An arginine projected from a target loop at the rim of the binding site, a positive charge beside a largely nonpolar surface of helices, strands and loops. The target was a coenzyme Q-binding protein COQ10 START domain-containing protein from Actinomycetes, and the binder was a helical minibinder of 87 residues. All structures and binding effects described here were predicted by computation, not measured at the bench.

Target sequence: MTEHSVVLTASVPADEVFALLRRQERFPDVSADIESVAAEGEDRYRYALRFRGGVAHWVQRVEVEGRVLRFEQVEGDFVALGGAWEVVPVEGGSEVTYRVSFRTSVPHLAGAIDPMIARVLLRAAVAVVTGLAGPARVVEGAAALHDEISVVGS

Starting binder: MLAEQREFFRRARRDPELREALSQLYDELIDEALFGGGSRRALNRILRRAARRIERRARRLDPELYRLARRFFDYLARRVDDYYDSQ

Co-folded model of the target and the binder:
């Protein structure tokens, strides 16, 4: 199960950024890809995420340790999905890492389709950071955000 | 194989019809992967439909582009067949 990631820097202190990432219900306010996020208890969130072909739904369980927020699908449209947000203090602000791994019902074509799925997830993560923590810069994973096919195919 | 796929995409994206056809192919594959069952029949149907459209257009544009399109779809079809034949 391949891990996909993006790393950003933001000028907001790490504890403040992390507190914003814990309020996942706010993510739809800043990401056009995230249709909705609803809290379902203290450690679960129901997501609806827009893909070009439809809306994927899942529930993920969240675990927090320090400035690491781990998540794992407990039910939904992926066969498996999991990852983490990690926030680290750096000079002038913070460094935010989003990591995600997933498996679909078509693992035999994962090389062809998983980059397209990952791009939507990573793009949503970038929008979350930039929308909640202000201007942020992608420092790693920019290539994964590039979609040579979807840029030209509307 | 990977280099040929990159070359195919580089050439194909210059043609608006090929770009749209490839975009639709990936939309259908993603839809099958997330909302469908991923069956051999469904995947082969998606691939055959896309191949007919893309190969026909590529053939009108350039012989090398046609060859690259053929290789791309042969590769995907083999991945599907190898998976289900090995079960």
């Amino acid at each position: 199960m391949t891990e996909h990631s993006v790393v950003l820097t933001a000028s907001v202190p790490a504890d403040e950024v992390f507190a914003l990432l814990r309020r996942q219900e706010r993510f739809p306010d800043v990401s056009a890809d995230i249709e909705s996020v609803a809290a379902e208890g203290e450690d679960r969130y129901r997501y609806a995420l827009r893909f070009r072909g439809g809306v994927a739904h899942w529930v993920q369980r969240v675990e927090v340790e320090g400035r690491v927020l781990r998540f794992e699908q407990v039910e939904g449209d992926f066969v498996a999905l999991g990852g983490a947000w990690e926030v680290v203090p750096v000079e002038g602000g913070s460094e935010v890492t989003y990591r995600v791994s997933f498996r679909t019902s078509v693992p035999h074509l994962a090389g062809a389709i998983d980059p397209m799925i990952a791009r939507v997830l990573l793009r949503a993560a970038v929008a979350v950071v930039t929308g909640l923590a202000g201007p942020a810069r992608v420092v790693e994973g920019a290539a994964a955000l590039h979609d040579e096919i979807s840029v030209v195919g509307s | 194989m990977l280099a040929e796929q990159r070359e195919f995409f580089r050439r194909a994206r210059r043609d608006p019809e090929l770009r749209e056809a490839l975009s639709q192919l990936y939309d259908e594959l993603i839809d099958e992967a997330l909302f469908g069952g991923g069956s051999r029949r469904a995947l082969n149907r998606i691939l055959r439909r896309a191949a007919r459209r893309i190969e026909r257009r590529a053939r009108r544009l350039d012989p090398e582009l046609y060859r690259l399109a053929r290789r791309f779809f042969d590769y995907l079809a083999r991945r599907v067949d190898d998976y289900y034949d090995s079960q």

The binder's second helix supplied most of the starting interface, reaching from target Arg52 across Ile113 and Met116 to Ser105. Its third and fourth helices met the target loop around His108. Each step was compared with the reference, the best design up to that point.

## Step 1: F35W and L76R

With F35W and L76R, predicted binding was essentially unchanged, and neither was kept. On the second helix, Trp35 covered target Gly54, Val55, Ala56 and Asp77 as phenylalanine had, adding a hydrogen bond to Asp77. Arg76, on the fourth helix, only grazed the target, much like the leucine before it.

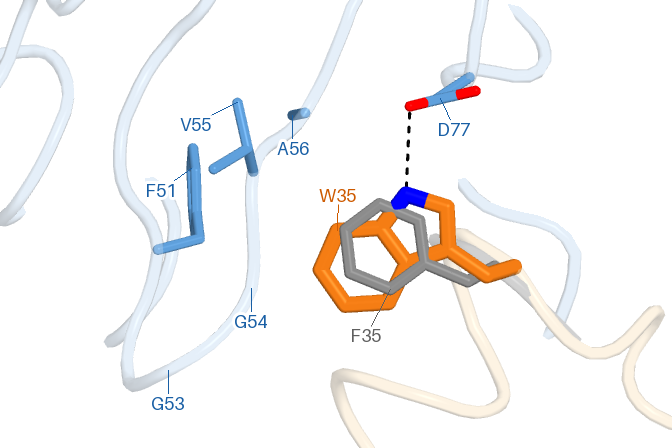
F35W beside target Gly54, Val55, Ala56 and Asp77, with the old side chain gray, the new one orange and target residues blue. The close-ups each come from a single predicted structure, whose polar contacts are dashed; the text counts only contacts that most of the models share.

## Step 2: L29Y, F35L and L43Y

The combination of L29Y, F35L and L43Y ranked far lower and was dropped. The variant could not be placed reliably on the target. In the reference, binder Leu29 lay against target Leu109 and Ile113, and third-helix Leu43 against Val106 and His108, so the larger tyrosines may have lacked room.

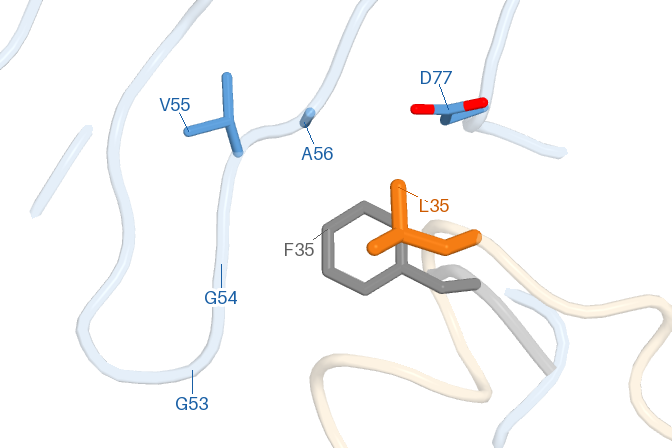
F35L near target Gly54, Val55, Ala56 and Asp77.

## Step 3: A3P and L76F

A3P and L76F improved predicted binding, and this design became the reference. Where binder Leu76 had merely brushed target Leu109, Phe76 rested on both Leu109 and Ala112, its ring plausibly spanning a nonpolar gap. Position 3, in the binder's opening loop, made no lasting contact before or after, although proline could have helped by stiffening that loop.

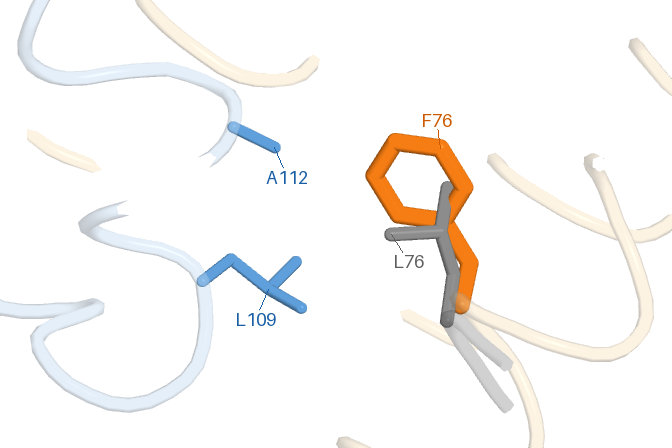
L76F with target Leu109 and Ala112.

## Step 4: R13A, Y26F, L47I and Y84E

After R13A, Y26F, L47I and Y84E, the design ranked about level with the reference, which stayed. Binder Phe26 retained target Ile113, Met116 and Ile149 and added Ala112, suggesting that the tyrosine hydroxyl was dispensable. Ala13 gave up target Val151, Glu84 let go of target His108, and position 47 remained away from the interface.

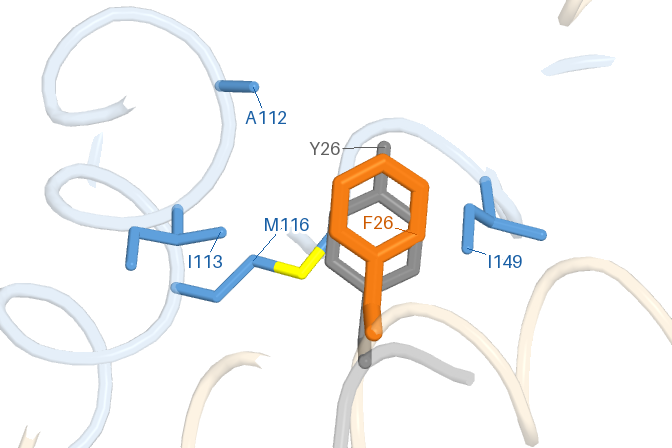
Y26F among target Ala112, Ile113, Met116 and Ile149.

## Step 5: R6K and L29V

R6K with L29V weakened the modelled interaction, and both were discarded. Position 6, on the first helix, had no stable target contact in either form. Val29 still met target Ile113, but binder Phe9 lost target Glu148 and binder Arg79 lost target Leu109. Valine is shorter than leucine and less suited to helices, so it may have altered how the second helix sat.

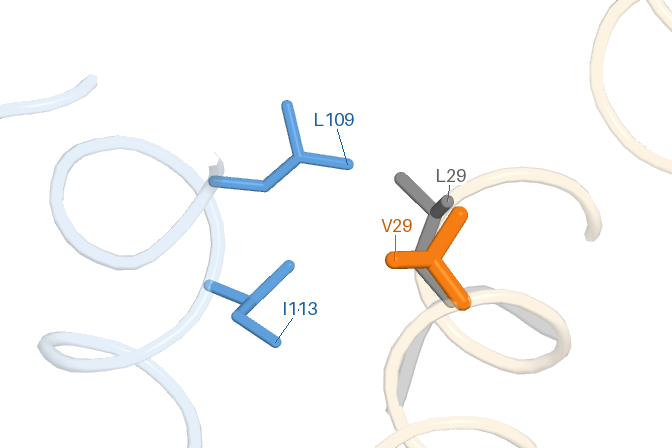
L29V next to target Leu109 and Ile113.

## Step 6: Y26M, L43F and Y83L

Carrying Y26M, L43F and Y83L, the binder was much less likely to bind, by the model, and the reference stood. No dependable bound arrangement emerged. The substitutions removed rings that had lain on target Met116 and His108 and added bulk beside target Val106, and any of these could have been responsible.

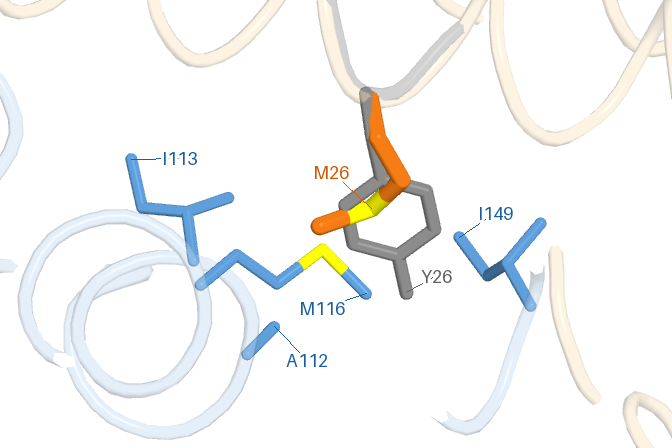
Y26M, with the variant laid onto the earlier design's pose, near target Ala112, Ile113, Met116 and Ile149.

## Step 7: L34F, L43I and F76I

L34F, L43I and F76I sharply reduced predicted binding and were not retained. Binder Phe34 kept leucine's contacts with target Phe51 and Phe78 and also reached Ala56, Asp77 and Ile117. However, Ile43 traded target His108 for Leu109, Ile76 fell out of contact, and binder Arg79 lost its hydrogen bond to the His108 backbone. Wider contact in one pocket may have come at the expense of the grip on that loop.

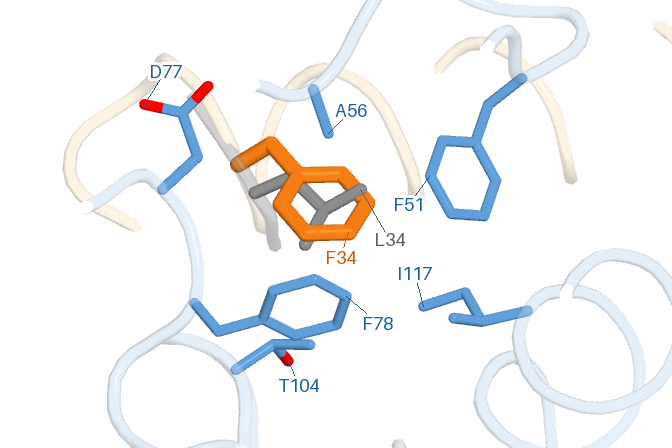
L34F among target Phe51, Ala56, Asp77, Phe78 and Ile117.

## Step 8: F9Y and S23M

F9Y and S23M left the modelled interaction about as strong as before and were set aside. On the first helix, Tyr9 kept target Ile149 but lost Met116 and Glu148. On the second, Met23 only skimmed target Arg52, to which serine had been hydrogen bonded. The contacts did not explain why these losses cost so little.

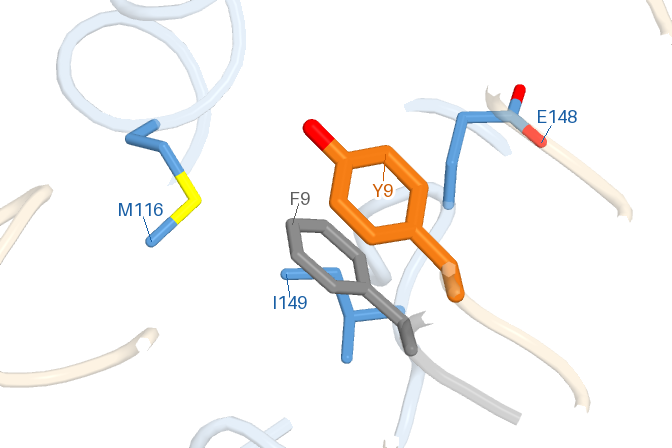
F9Y with target Met116, Glu148 and Ile149.

## Step 9: R6K and L43Y

The pair R6K and L43Y ranked far below the reference and was rejected. Again the binder had no reliable placement. Because R6K had allowed one in step 5, suspicion fell on Tyr43: the space against target Val106 and His108 probably suited leucine better than a rigid aromatic ring.

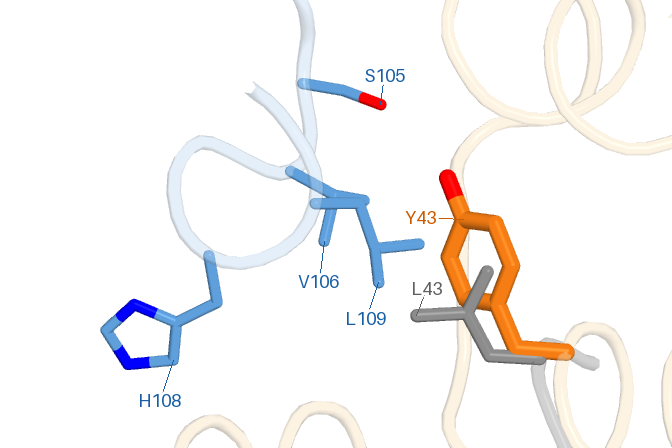
L43Y beside target Ser105, Val106, His108 and Leu109.

## Step 10: F35L and F76L

With F35L and F76L, predicted binding held roughly steady, so the reference remained. Both leucines made only glancing contact where the rings had packed, at the target's Gly54 to Ala56 stretch and at Leu109. Neither ring seemed essential, a caution against crediting step 3 to Phe76 alone.

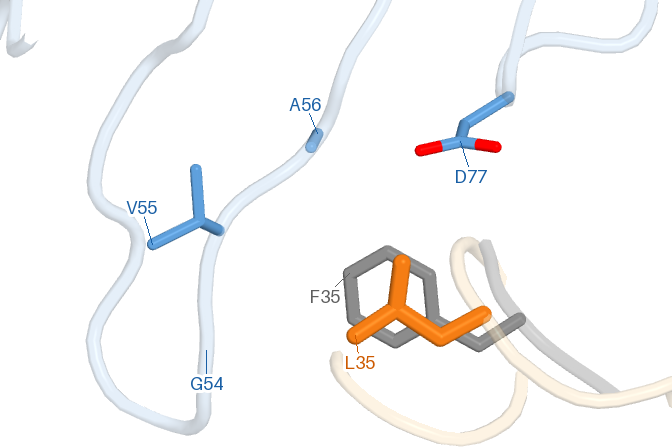
F35L facing target Gly54, Val55, Ala56 and Asp77.

## Step 11: M1G, S23L and Q24D

M1G, S23L and Q24D strengthened the modelled interaction, and all were carried forward. Binder Gln24 had made no steady contact, whereas Asp24 formed a salt bridge with target Arg52. Leu23 replaced serine's hydrogen bond to Arg52 with one from its backbone and lay against both Arg52 and target Ile149. Gly1 lost methionine's contact with target Glu148. Arginine has a charged tip on a nonpolar stem, and the new neighbours plausibly served both parts.

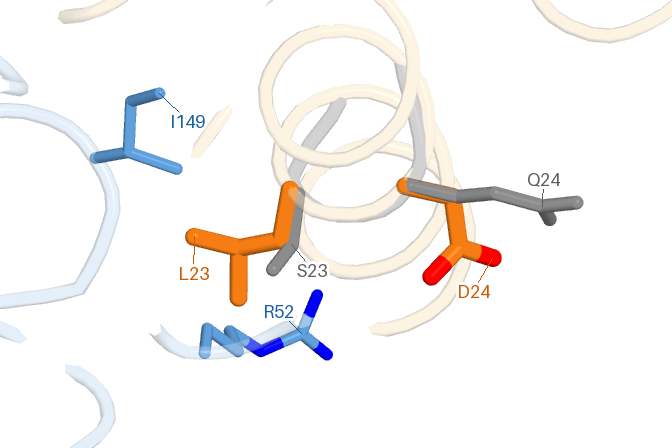
S23L and Q24D with target Arg52 and Ile149.

## Step 12: L2Q, D27V and F35Y

Following L2Q, D27V and F35Y, predicted binding was greatly reduced, and the reference was retained. Binder Val27 still touched target Arg52 but could not form aspartate's salt bridge, while Gln2 abandoned leucine's contacts with target Gly111 and Ala112. These losses may have outweighed the new hydrogen bonds from Tyr35 to the backbone of target Val55 and Ala56.

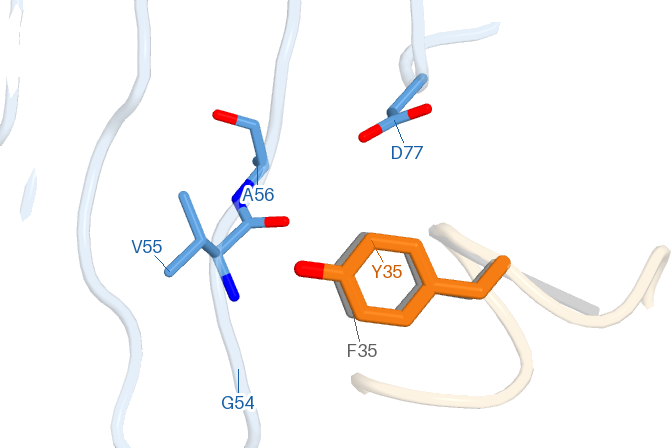
F35Y alongside target Gly54, Val55, Ala56 and Asp77.

## Step 13: Y26F, D27W, F35Q and Y84E

Together, Y26F, D27W, F35Q and Y84E ranked higher and gave a new reference. Binder Trp27 also surrendered the salt bridge, but unlike valine it reached past target Arg52 to Phe51, Met116 and Val120, a nonpolar patch suited to its broad ring. Gln35 exchanged ring packing for hydrogen bonds to target Asp77 and the Val55 backbone. Phe26 stayed on target Met116, and Glu84 left His108. Those two substitutions had been part of the neutral step 4, making Trp27 and Gln35 the likelier contributors, though neither was tested alone.

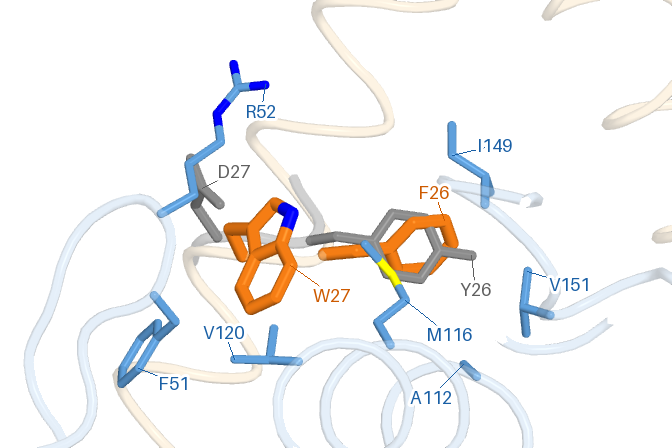
Y26F and D27W among target Phe51, Arg52, Met116, Val120 and Ile149.

## Step 14: Q5F and D31S

Q5F and D31S made the design more likely to bind, by the model, and both joined the reference. Their own contacts offered little explanation: Phe5 lost glutamine's faint touch on target Val152, and Ser31, like aspartate, only grazed target Phe51. The benefit may have been indirect, since binder Leu2 settled onto target Gly111 and Ala112 and formed a backbone hydrogen bond with Val152.

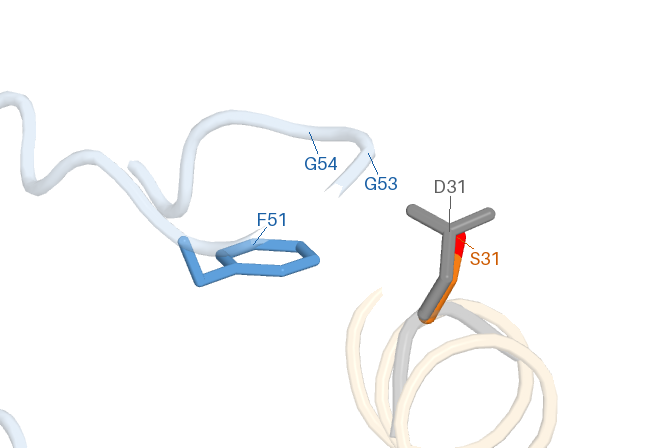
D31S near target Phe51, Gly53 and Gly54.

## Step 15: F9Y and L23D

F9Y and L23D reduced predicted binding and were not adopted. Binder Asp23 gained a salt bridge with target Arg52 but gave up leucine's packing on Glu148 and Ile149, and it sat near target Asp147, where like charges probably repelled. Tyr9 lost target Val152 and Gly153, and binder Leu2 lost its recently gained contacts.

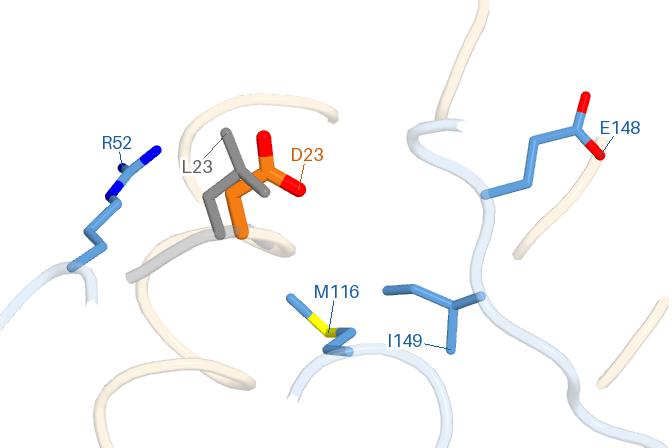
L23D with target Arg52, Met116, Glu148 and Ile149.

## The resulting design

The design from step 14 was the best overall and ranked far higher than the start. It carried M1G, A3P, Q5F, S23L, Q24D, Y26F, D27W, D31S, F35Q, L76F and Y84E.

Final binder: GLPEFREFFRRARRDPELREALLDLFWELISEALQGGGSRRALNRILRRAARRIERRARRLDPELYRLARRFFDYFARRVDDYEDSQ

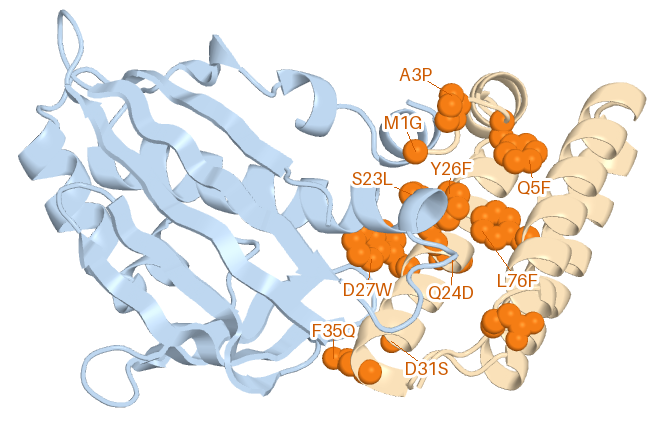
The whole final complex, with the target pale blue, the binder pale orange and side chains that differ from the start as orange spheres.

The predictions favored a second helix that surrounded target Arg52 with mixed chemistry: acids at binder positions 20 and 24, leucine at 23, and a tryptophan at 27 extending onto the adjacent nonpolar patch. Binder Phe26, Leu29, Ile30 and Leu34 continued the hydrophobic face, and Ala33 hydrogen bonded through its backbone to target Ser105. Position 35 tolerated varied side chains, with glutamine supplying hydrogen bonds. On the flanks, the favored design set Leu2 and Phe9 against the target's C-terminal region, and Leu43, Phe76 and Arg79 against its Val106 to Leu109 loop.

The predictions disfavored every design that replaced binder Leu43, whether with an aromatic residue or isoleucine. They also went against designs with valine at 27 or 29, or aspartate at 23 near target Asp147. Since substitutions always came in groups, each of these preferences remained an inference.